# Side-chain replacements in a nanobody against ribosomal protein uL18

## The starting design

The starting design is a 118-residue nanobody modelled against the large ribosomal subunit protein uL18.

Target sequence: MIKKPTSNVARLRKHKRVRKKVFGTPERPRLNVYRSLTNIYAQVIDDTVGRTLVSASSLEKEIKSKLGYCGNKQAAREVGKLVAQRALANGIKRVVFDRGGYIYHGRVKELAEGAREAGLEF

Starting nanobody: QVQLVETGGGLVQAGGSLRLSCATSGFDFRYYKMGWYRQAPGKERELVASITSYGSPKYADSVKGRFTISRDNAKNTISLEMNSLKPDDTAVYYCNIAQGYYSSLDNWGQGTQVTVSS

Backbone model:
């Protein structure tokens, strides 16, 4: 009997398929999203050398002091703005978005929209 | 208040070496691409080297292979190691925020004079 995969296992399988099509270069790095129950994380990655160029998370004082609770959509939007500002400060305007195997919804969507609001293109 | 303080310039013979240092304060240095600029008499200020917040350097063709930019995010400093100096490298050298999608800083330091004699 074939068991249905858990939601995290299904997400990881989906992310593996997305990674085959989403590859960050120095000129157009990969904006990656990871979420936990209580926090959300964003990284801008150069896949040619496996290096995180800039990052932001809801654990940072700047975001925590503003919101108090770090797992919601508003925190995700602020993380998106912050990572985009850091990318732009280093001359990174364009990225390829990697939704991490998540559906483009909720916190993932809010993070992406925050990044676009700050001026990142994808 | 943004401050940029350049040191390490001087008079050197062609083929010689110098190491410039830039101390910064008044902004969050960790997040900015930084650069060394130079301005020779009668010329516009030009970017000669830059380095991203994550340590990726770029160089103008005129200095590539001779100059090395580095940064120390813990000390909020950038440095420029200049080797095989030529008379054409004679200029006042400045540090500042380098090219990005935010404006560079409007404030410049006094710079440090580099003079390369024949």

Residues are numbered sequentially along each chain, without an antibody numbering scheme. All structures and effects described here come from structure prediction, and binding was never measured.

The nanobody sits against the end of a target helix and a neighbouring strand. In CDR1, Tyr31 contacts target Arg86 and Asn90, Tyr32 rests on Ala89, and Lys33 lies against Asn90. In CDR2, Ser53 hydrogen-bonds to Asn90, while Tyr54 meets Arg51, Leu53, Asn90 and Ile92. From CDR3, Tyr101 reaches target Leu88, and Tyr102 reaches Gln85 and Ala89.

Each design is compared with the incumbent, the best so far. Every replacement is in the binder.

## Design 1: Y54K/Y101R

Tyr54 lies against target Leu53, Asn90 and Ile92 and makes a backbone hydrogen bond with Arg51, while Tyr101 touches Leu88. Making both positions basic brings a predicted loss, and the binder cannot be placed reliably. Flexible, charged chains probably suit these largely nonpolar contacts poorly, although the two effects cannot be separated.

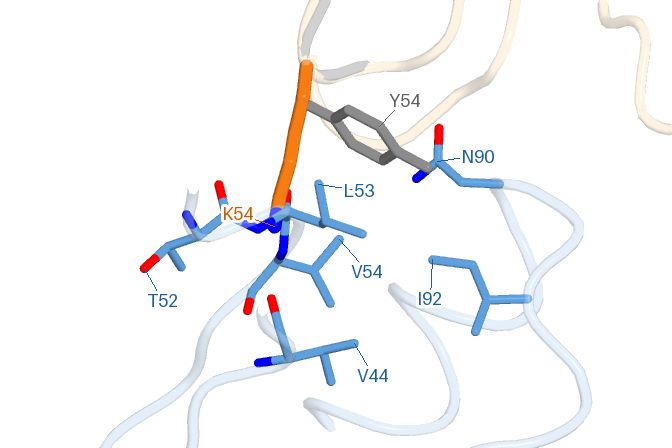
Y54K overlaid on the incumbent's pose, with the old side chain gray, the new one orange, and target residues including Leu53, Asn90 and Ile92 blue. Dashes in these pictures mark polar contacts in a single prediction; the discussion ignores those that don't recur across predictions.

## Design 2: Y31L

Tyr31 leans on target Arg86, hydrogen-bonds to it, and has a backbone hydrogen bond with Asn90. Leucine gives a predicted loss, with no dependable binding geometry. A flat aromatic face can lie along an arginine, and the smaller, branched leucine may be a poor substitute.

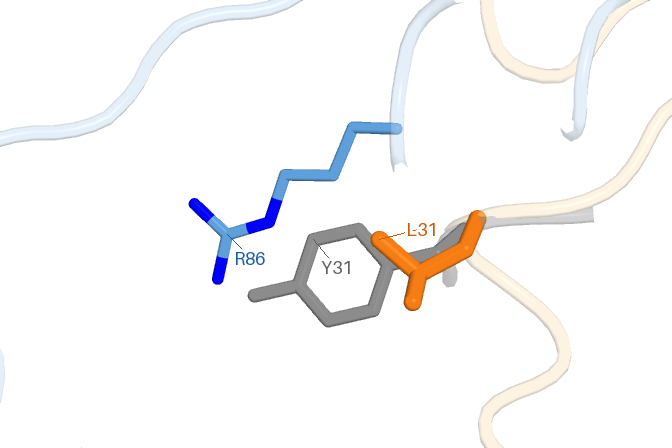
Y31L beside target Arg86.

## Design 3: Y54Q/Y101I

Glutamine replaces the ring against target Leu53, Asn90 and Ile92, and isoleucine replaces the one on Leu88. The result is a predicted loss, and the pose is uncertain. Isoleucine keeps position 101 nonpolar, so suspicion falls on position 54, but the pair cannot establish that.

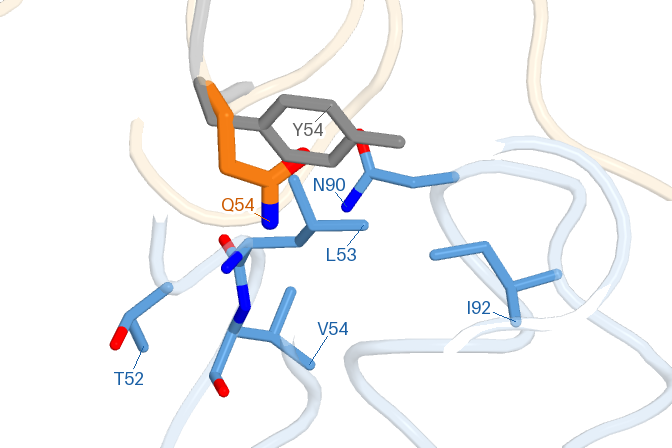
Y54Q overlaid on the incumbent's pose near target Leu53, Asn90 and Ile92.

## Design 4: Y54N

Here Tyr54 alone changes, trading its ring beside target Leu53 and Ile92 for a short amide. This too is a predicted loss, without a trustworthy pose. Changing position 54 is therefore enough to set the design back, probably because asparagine cannot cover those hydrophobic side chains.

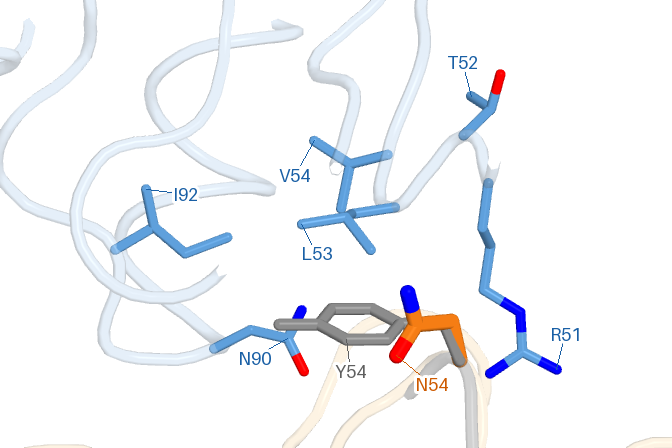
Y54N overlaid on the incumbent's pose near target Arg51, Leu53, Asn90 and Ile92.

## Design 5: S53M

Binder Ser53 hydrogen-bonds to target Asn90 through both backbone and side-chain contacts. With methionine, the design shows a predicted loss and no clear placement. Methionine lacks the hydroxyl and needs more room, so it may both remove a bond and crowd Asn90.

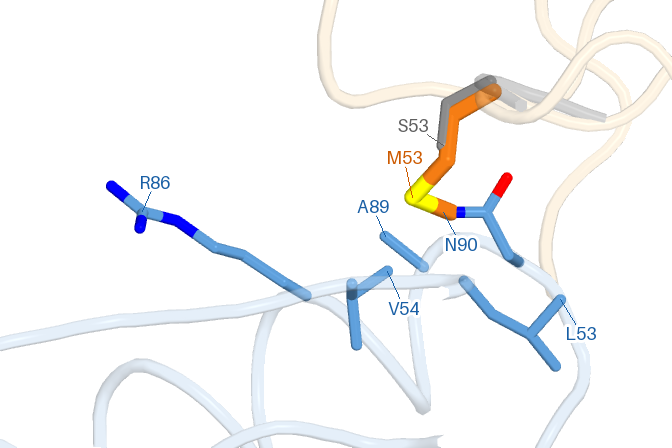
S53M overlaid on the incumbent's pose near target Leu53, Val54, Arg86 and Asn90.

## Design 6: Y31W

Tyr31, the partner of target Arg86 and Asn90, now becomes a larger aromatic residue. The outcome is a predicted gain.

Trp31 keeps the packing against Arg86 and the backbone hydrogen bond with Asn90, and it also reaches target Val54. The hydrogen bond to Arg86 disappears, and binder Arg30 comes close to that same positive residue. Broader coverage, spanning helix and strand, seems to outweigh both costs. Y31W is carried forward in the new incumbent.

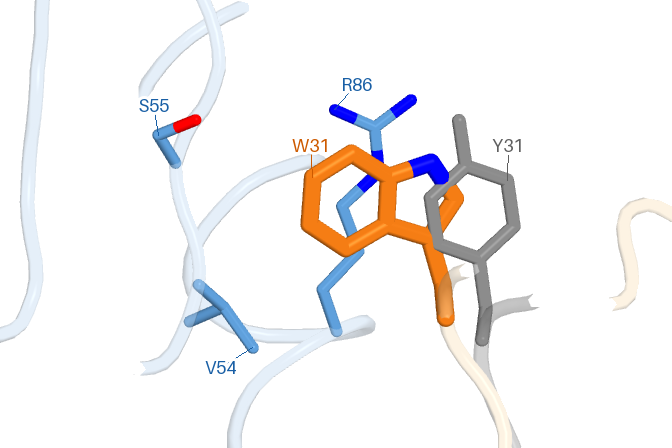
Y31W beside target Val54, Ser55 and Arg86.

## Design 7: Y54N

Asparagine again replaces the tyrosine on target Leu53, Asn90 and Ile92, now with Trp31 present. The predicted loss is large, and no reliable pose emerges. Tryptophan's extra contact apparently cannot make up for the missing ring in CDR2.

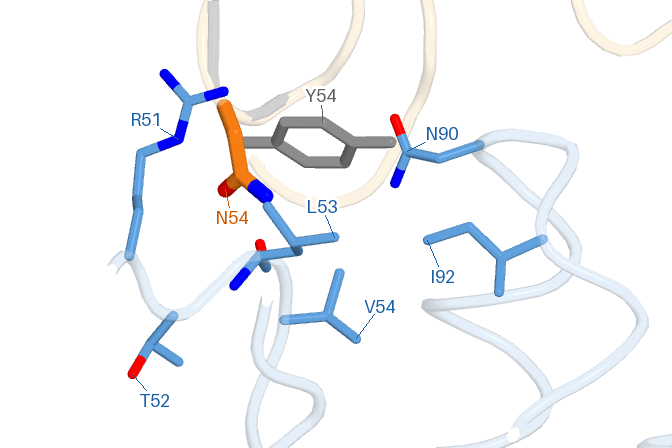
Y54N overlaid on the incumbent's pose beside target Arg51, Leu53, Asn90 and Ile92.

## Design 8: Y54S

Serine retains a hydroxyl where Tyr54 meets target Leu53, Asn90 and Ile92. A large predicted loss follows, with the binder's position unresolved. A hydroxyl so near the backbone presumably offers neither the reach nor the surface of tyrosine.

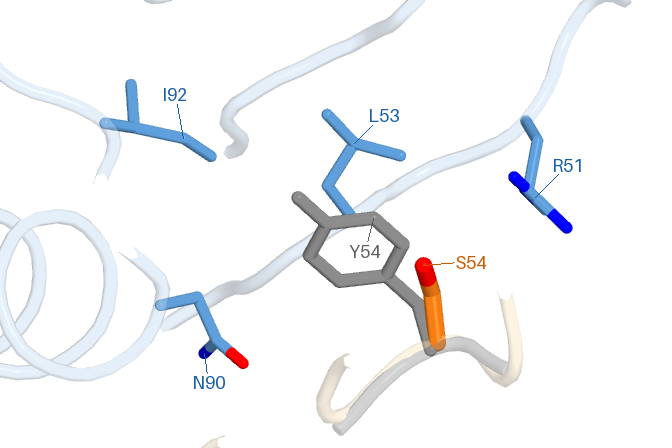
Y54S overlaid on the incumbent's pose near target Arg51, Leu53, Asn90 and Ile92.

## Design 9: S53H/S56A

In the incumbent, Ser53 hydrogen-bonds to target Asn90 and Ser56 to target Arg51. Replacing both produces a large predicted loss and an uncertain complex. Alanine cannot make a side-chain hydrogen bond, and histidine may be too bulky beside Asn90. Either could be responsible.

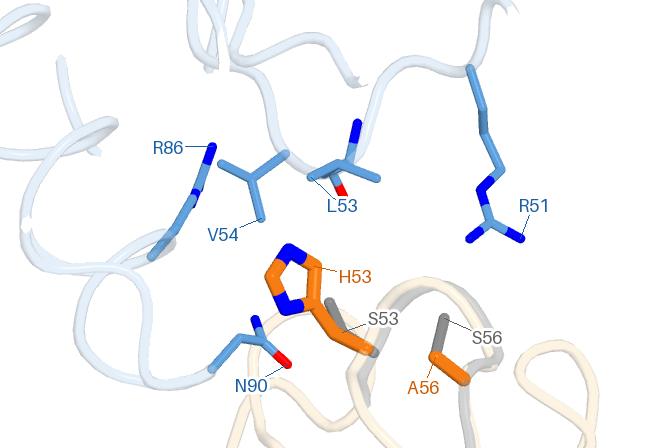
S53H/S56A overlaid on the incumbent's pose near target Arg51, Leu53, Arg86 and Asn90.

## Design 10: Y54R

Arginine offers a long chain with a flat tip in place of Tyr54, which contacts target Arg51, Leu53, Asn90 and Ile92. It causes a large predicted loss, and the model settles on no convincing arrangement. Length alone seems insufficient on this hydrophobic patch, and positive charge near Arg51 may add a penalty.

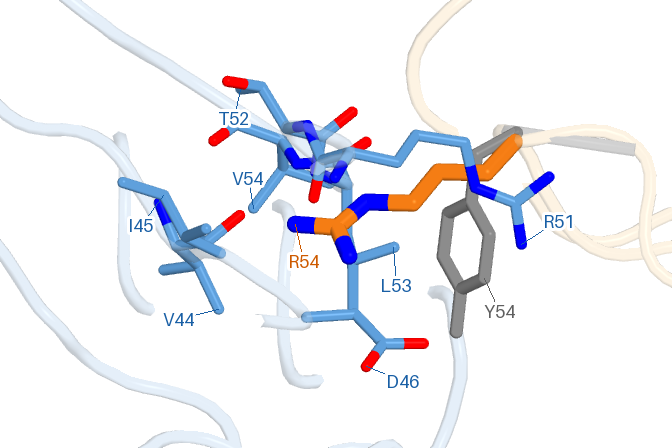
Y54R overlaid on the incumbent's pose near target Val44, Asp46, Arg51 and Leu53.

## Design 11: T52D

Binder Thr52 only grazes target Asn90. Aspartate here leads to a large predicted loss, leaving the pose in doubt. So light a contact does not explain the result, though a new charge might disturb the loop carrying Ser53 and Tyr54.

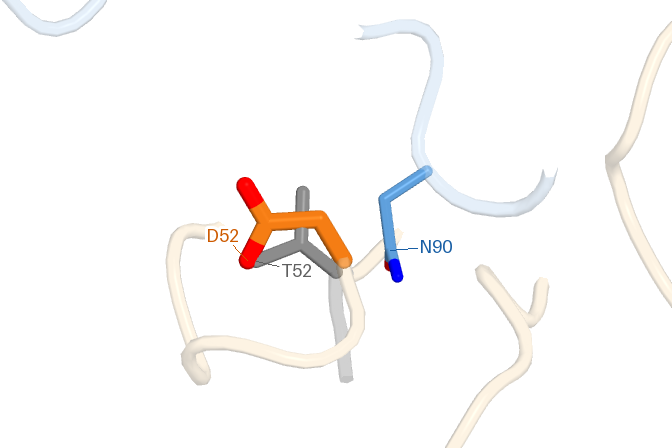
T52D overlaid on the incumbent's pose near target Asn90.

## Design 12: Y32I

Tyr32 rests on target Ala89, near the end of the helix. Isoleucine keeps a nonpolar surface there, yet the design suffers a large predicted loss and has no well-defined pose. Branching close to the backbone may fit CDR1 badly, and isoleucine has no polar tip.

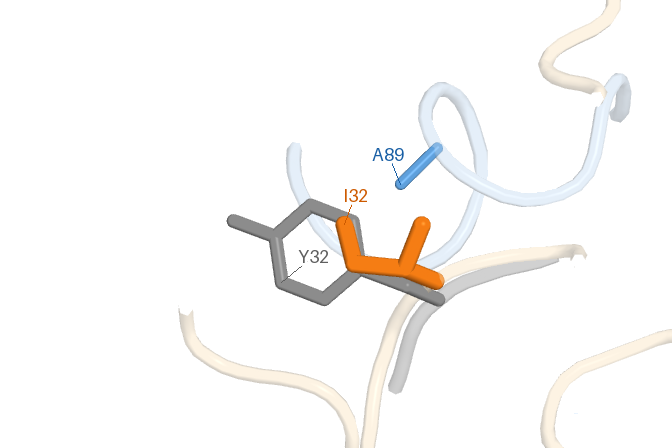
Y32I beside target Ala89.

## Design 13: Y32Q

The same tyrosine on target Ala89 becomes glutamine. This time there is a predicted gain.

Gln32 hydrogen-bonds to the backbone of Ala89. Helix ends often expose carbonyl groups, which a flexible amide is well suited to reach. Elsewhere, binder Arg30 is no longer close to target Arg86, which may also help, and binder Tyr101 loses contacts with Leu88 and Lys93. The incumbent now carries Y31W/Y32Q.

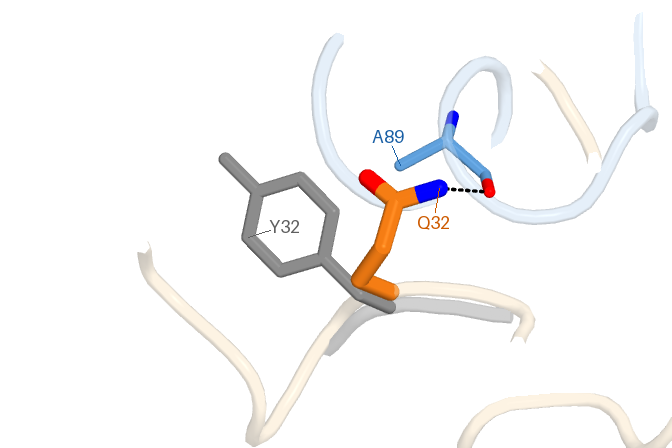
Y32Q beside target Ala89.

## Design 14: K33H

Lys33 lies against target Asn90, has a backbone hydrogen bond with it, and pairs backbone to backbone with Ala89. Histidine incurs a large predicted loss, and the docking becomes unreliable. Backbone bonds are in principle open to histidine too, so its shorter, stiffer side chain may disrupt the fit that allows them.

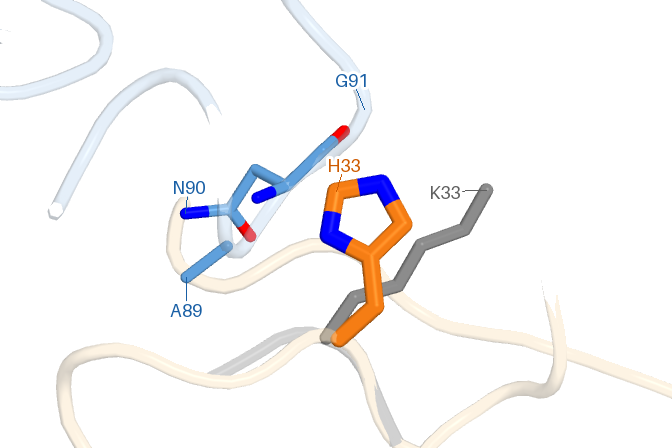
K33H overlaid on the incumbent's pose near target Ala89, Asn90 and Gly91.

## Design 15: Q99A/Y101S

In CDR3, Gln99 brushes target Ala89, Asn90 and Gly91, while Tyr101 now rests on Ala89. Shrinking both yields a predicted gain.

Ala99 sits against Asn90, and Ser101 makes no lasting contact with the target. Less bulk may let the helix end settle closer, but neither replacement can take the credit alone. Tyr101 is evidently dispensable in this setting. Both replacements join Y31W/Y32Q in the incumbent.

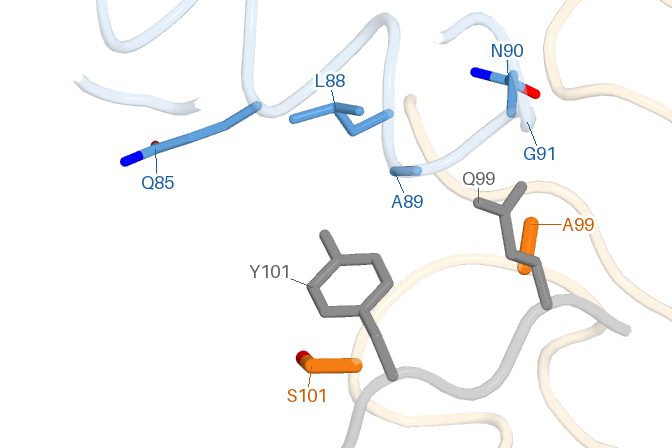
Q99A/Y101S near target Gln85, Leu88, Ala89, Asn90 and Gly91.

## Design 16: D28N

Binder Asp28, in CDR1, has no persistent target contact. Swapping it for the similarly sized asparagine gives a large predicted loss, with no secure placement. Direct contacts do not account for this. The negative charge might support the loop or offset nearby positive residues such as binder Arg30 and target Arg86.

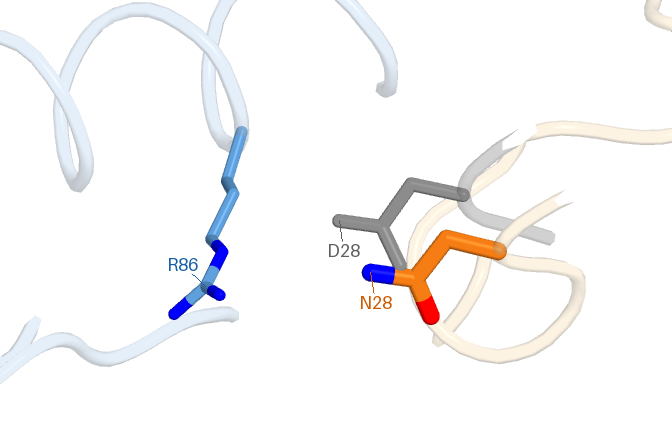
D28N with target Arg86.

## Design 17: W31L/A99G

Trp31 covers target Val54 and Arg86 and has a backbone hydrogen bond with Asn90, which Ala99 also touches. Reducing both side chains results in a large predicted loss and an unresolved pose. Leucine at position 31 already fared poorly alone, making it a likely contributor. Glycine removes a methyl contact and may loosen CDR3, but its share is unknown.

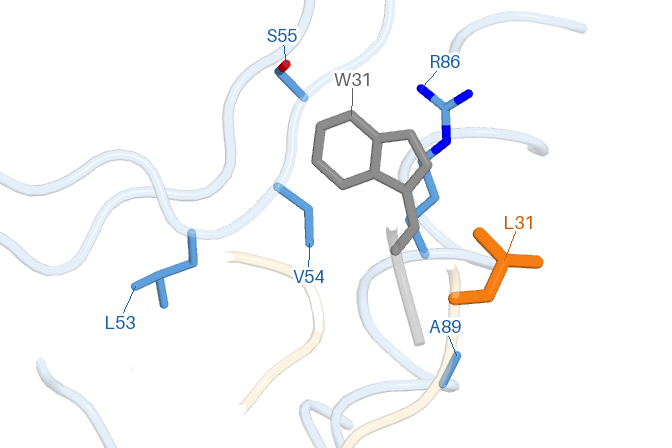
W31L near target Leu53, Val54, Ser55, Arg86 and Ala89.

## Design 18: S53H

Ser53, hydrogen-bonded to target Asn90, becomes histidine while Ser56 stays in place. The predicted loss is large, and no credible pose is found. Histidine is thus enough to cause a loss without S56A. Taken with methionine, this suggests that the position has room only for a small residue.

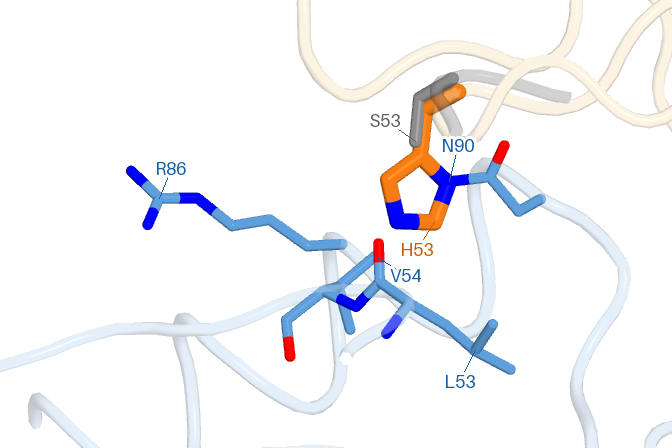
S53H overlaid on the incumbent's pose near target Leu53, Val54, Arg86 and Asn90.

## The best design

Design 15, carrying Y31W/Y32Q/Q99A/Y101S, is the best overall. It represents a large predicted gain over the start, although confidence in its modelled interface is only moderate.

Final nanobody: QVQLVETGGGLVQAGGSLRLSCATSGFDFRWQKMGWYRQAPGKERELVASITSYGSPKYADSVKGRFTISRDNAKNTISLEMNSLKPDDTAVYYCNIAAGSYSSLDNWGQGTQVTVSS

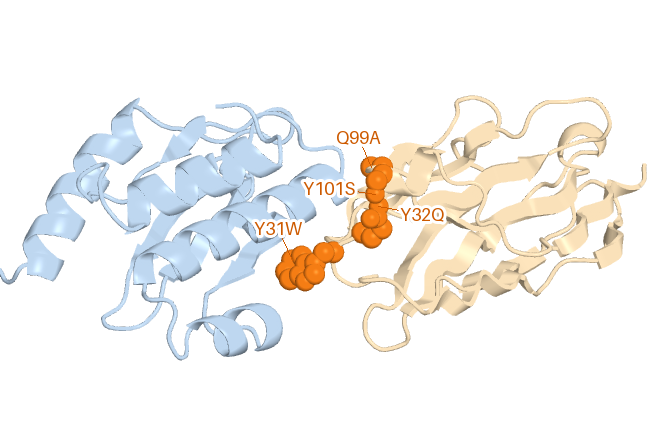
The final complex, with the target pale blue, the binder pale orange, and side chains that differ from the start as orange spheres.

## What this target wants from a binder

The predictions favor a close fit around target Ala89 and Asn90, flanked by two aromatic residues. On one side, tryptophan at binder position 31 spans target Val54 and Arg86. On the other, tyrosine at 54 covers target Leu53, Asn90 and Ile92.

Between them, the models prefer glutamine at 32 to hydrogen-bond to the Ala89 backbone, lysine at 33 to lie against Asn90 while its backbone bonds to the helix end, and a small serine at 53 to hydrogen-bond to Asn90. In CDR3 they favor Ala99 and Ser101 as a pair. Asp28 and Thr52 are worth keeping despite having little or no direct contact.

The predictions argue against leucine at 31, isoleucine at 32, histidine at 33, bulky side chains at 53, and small polar or positively charged residues at 54. They also disfavor removing the negative charge at 28 or adding one at 52.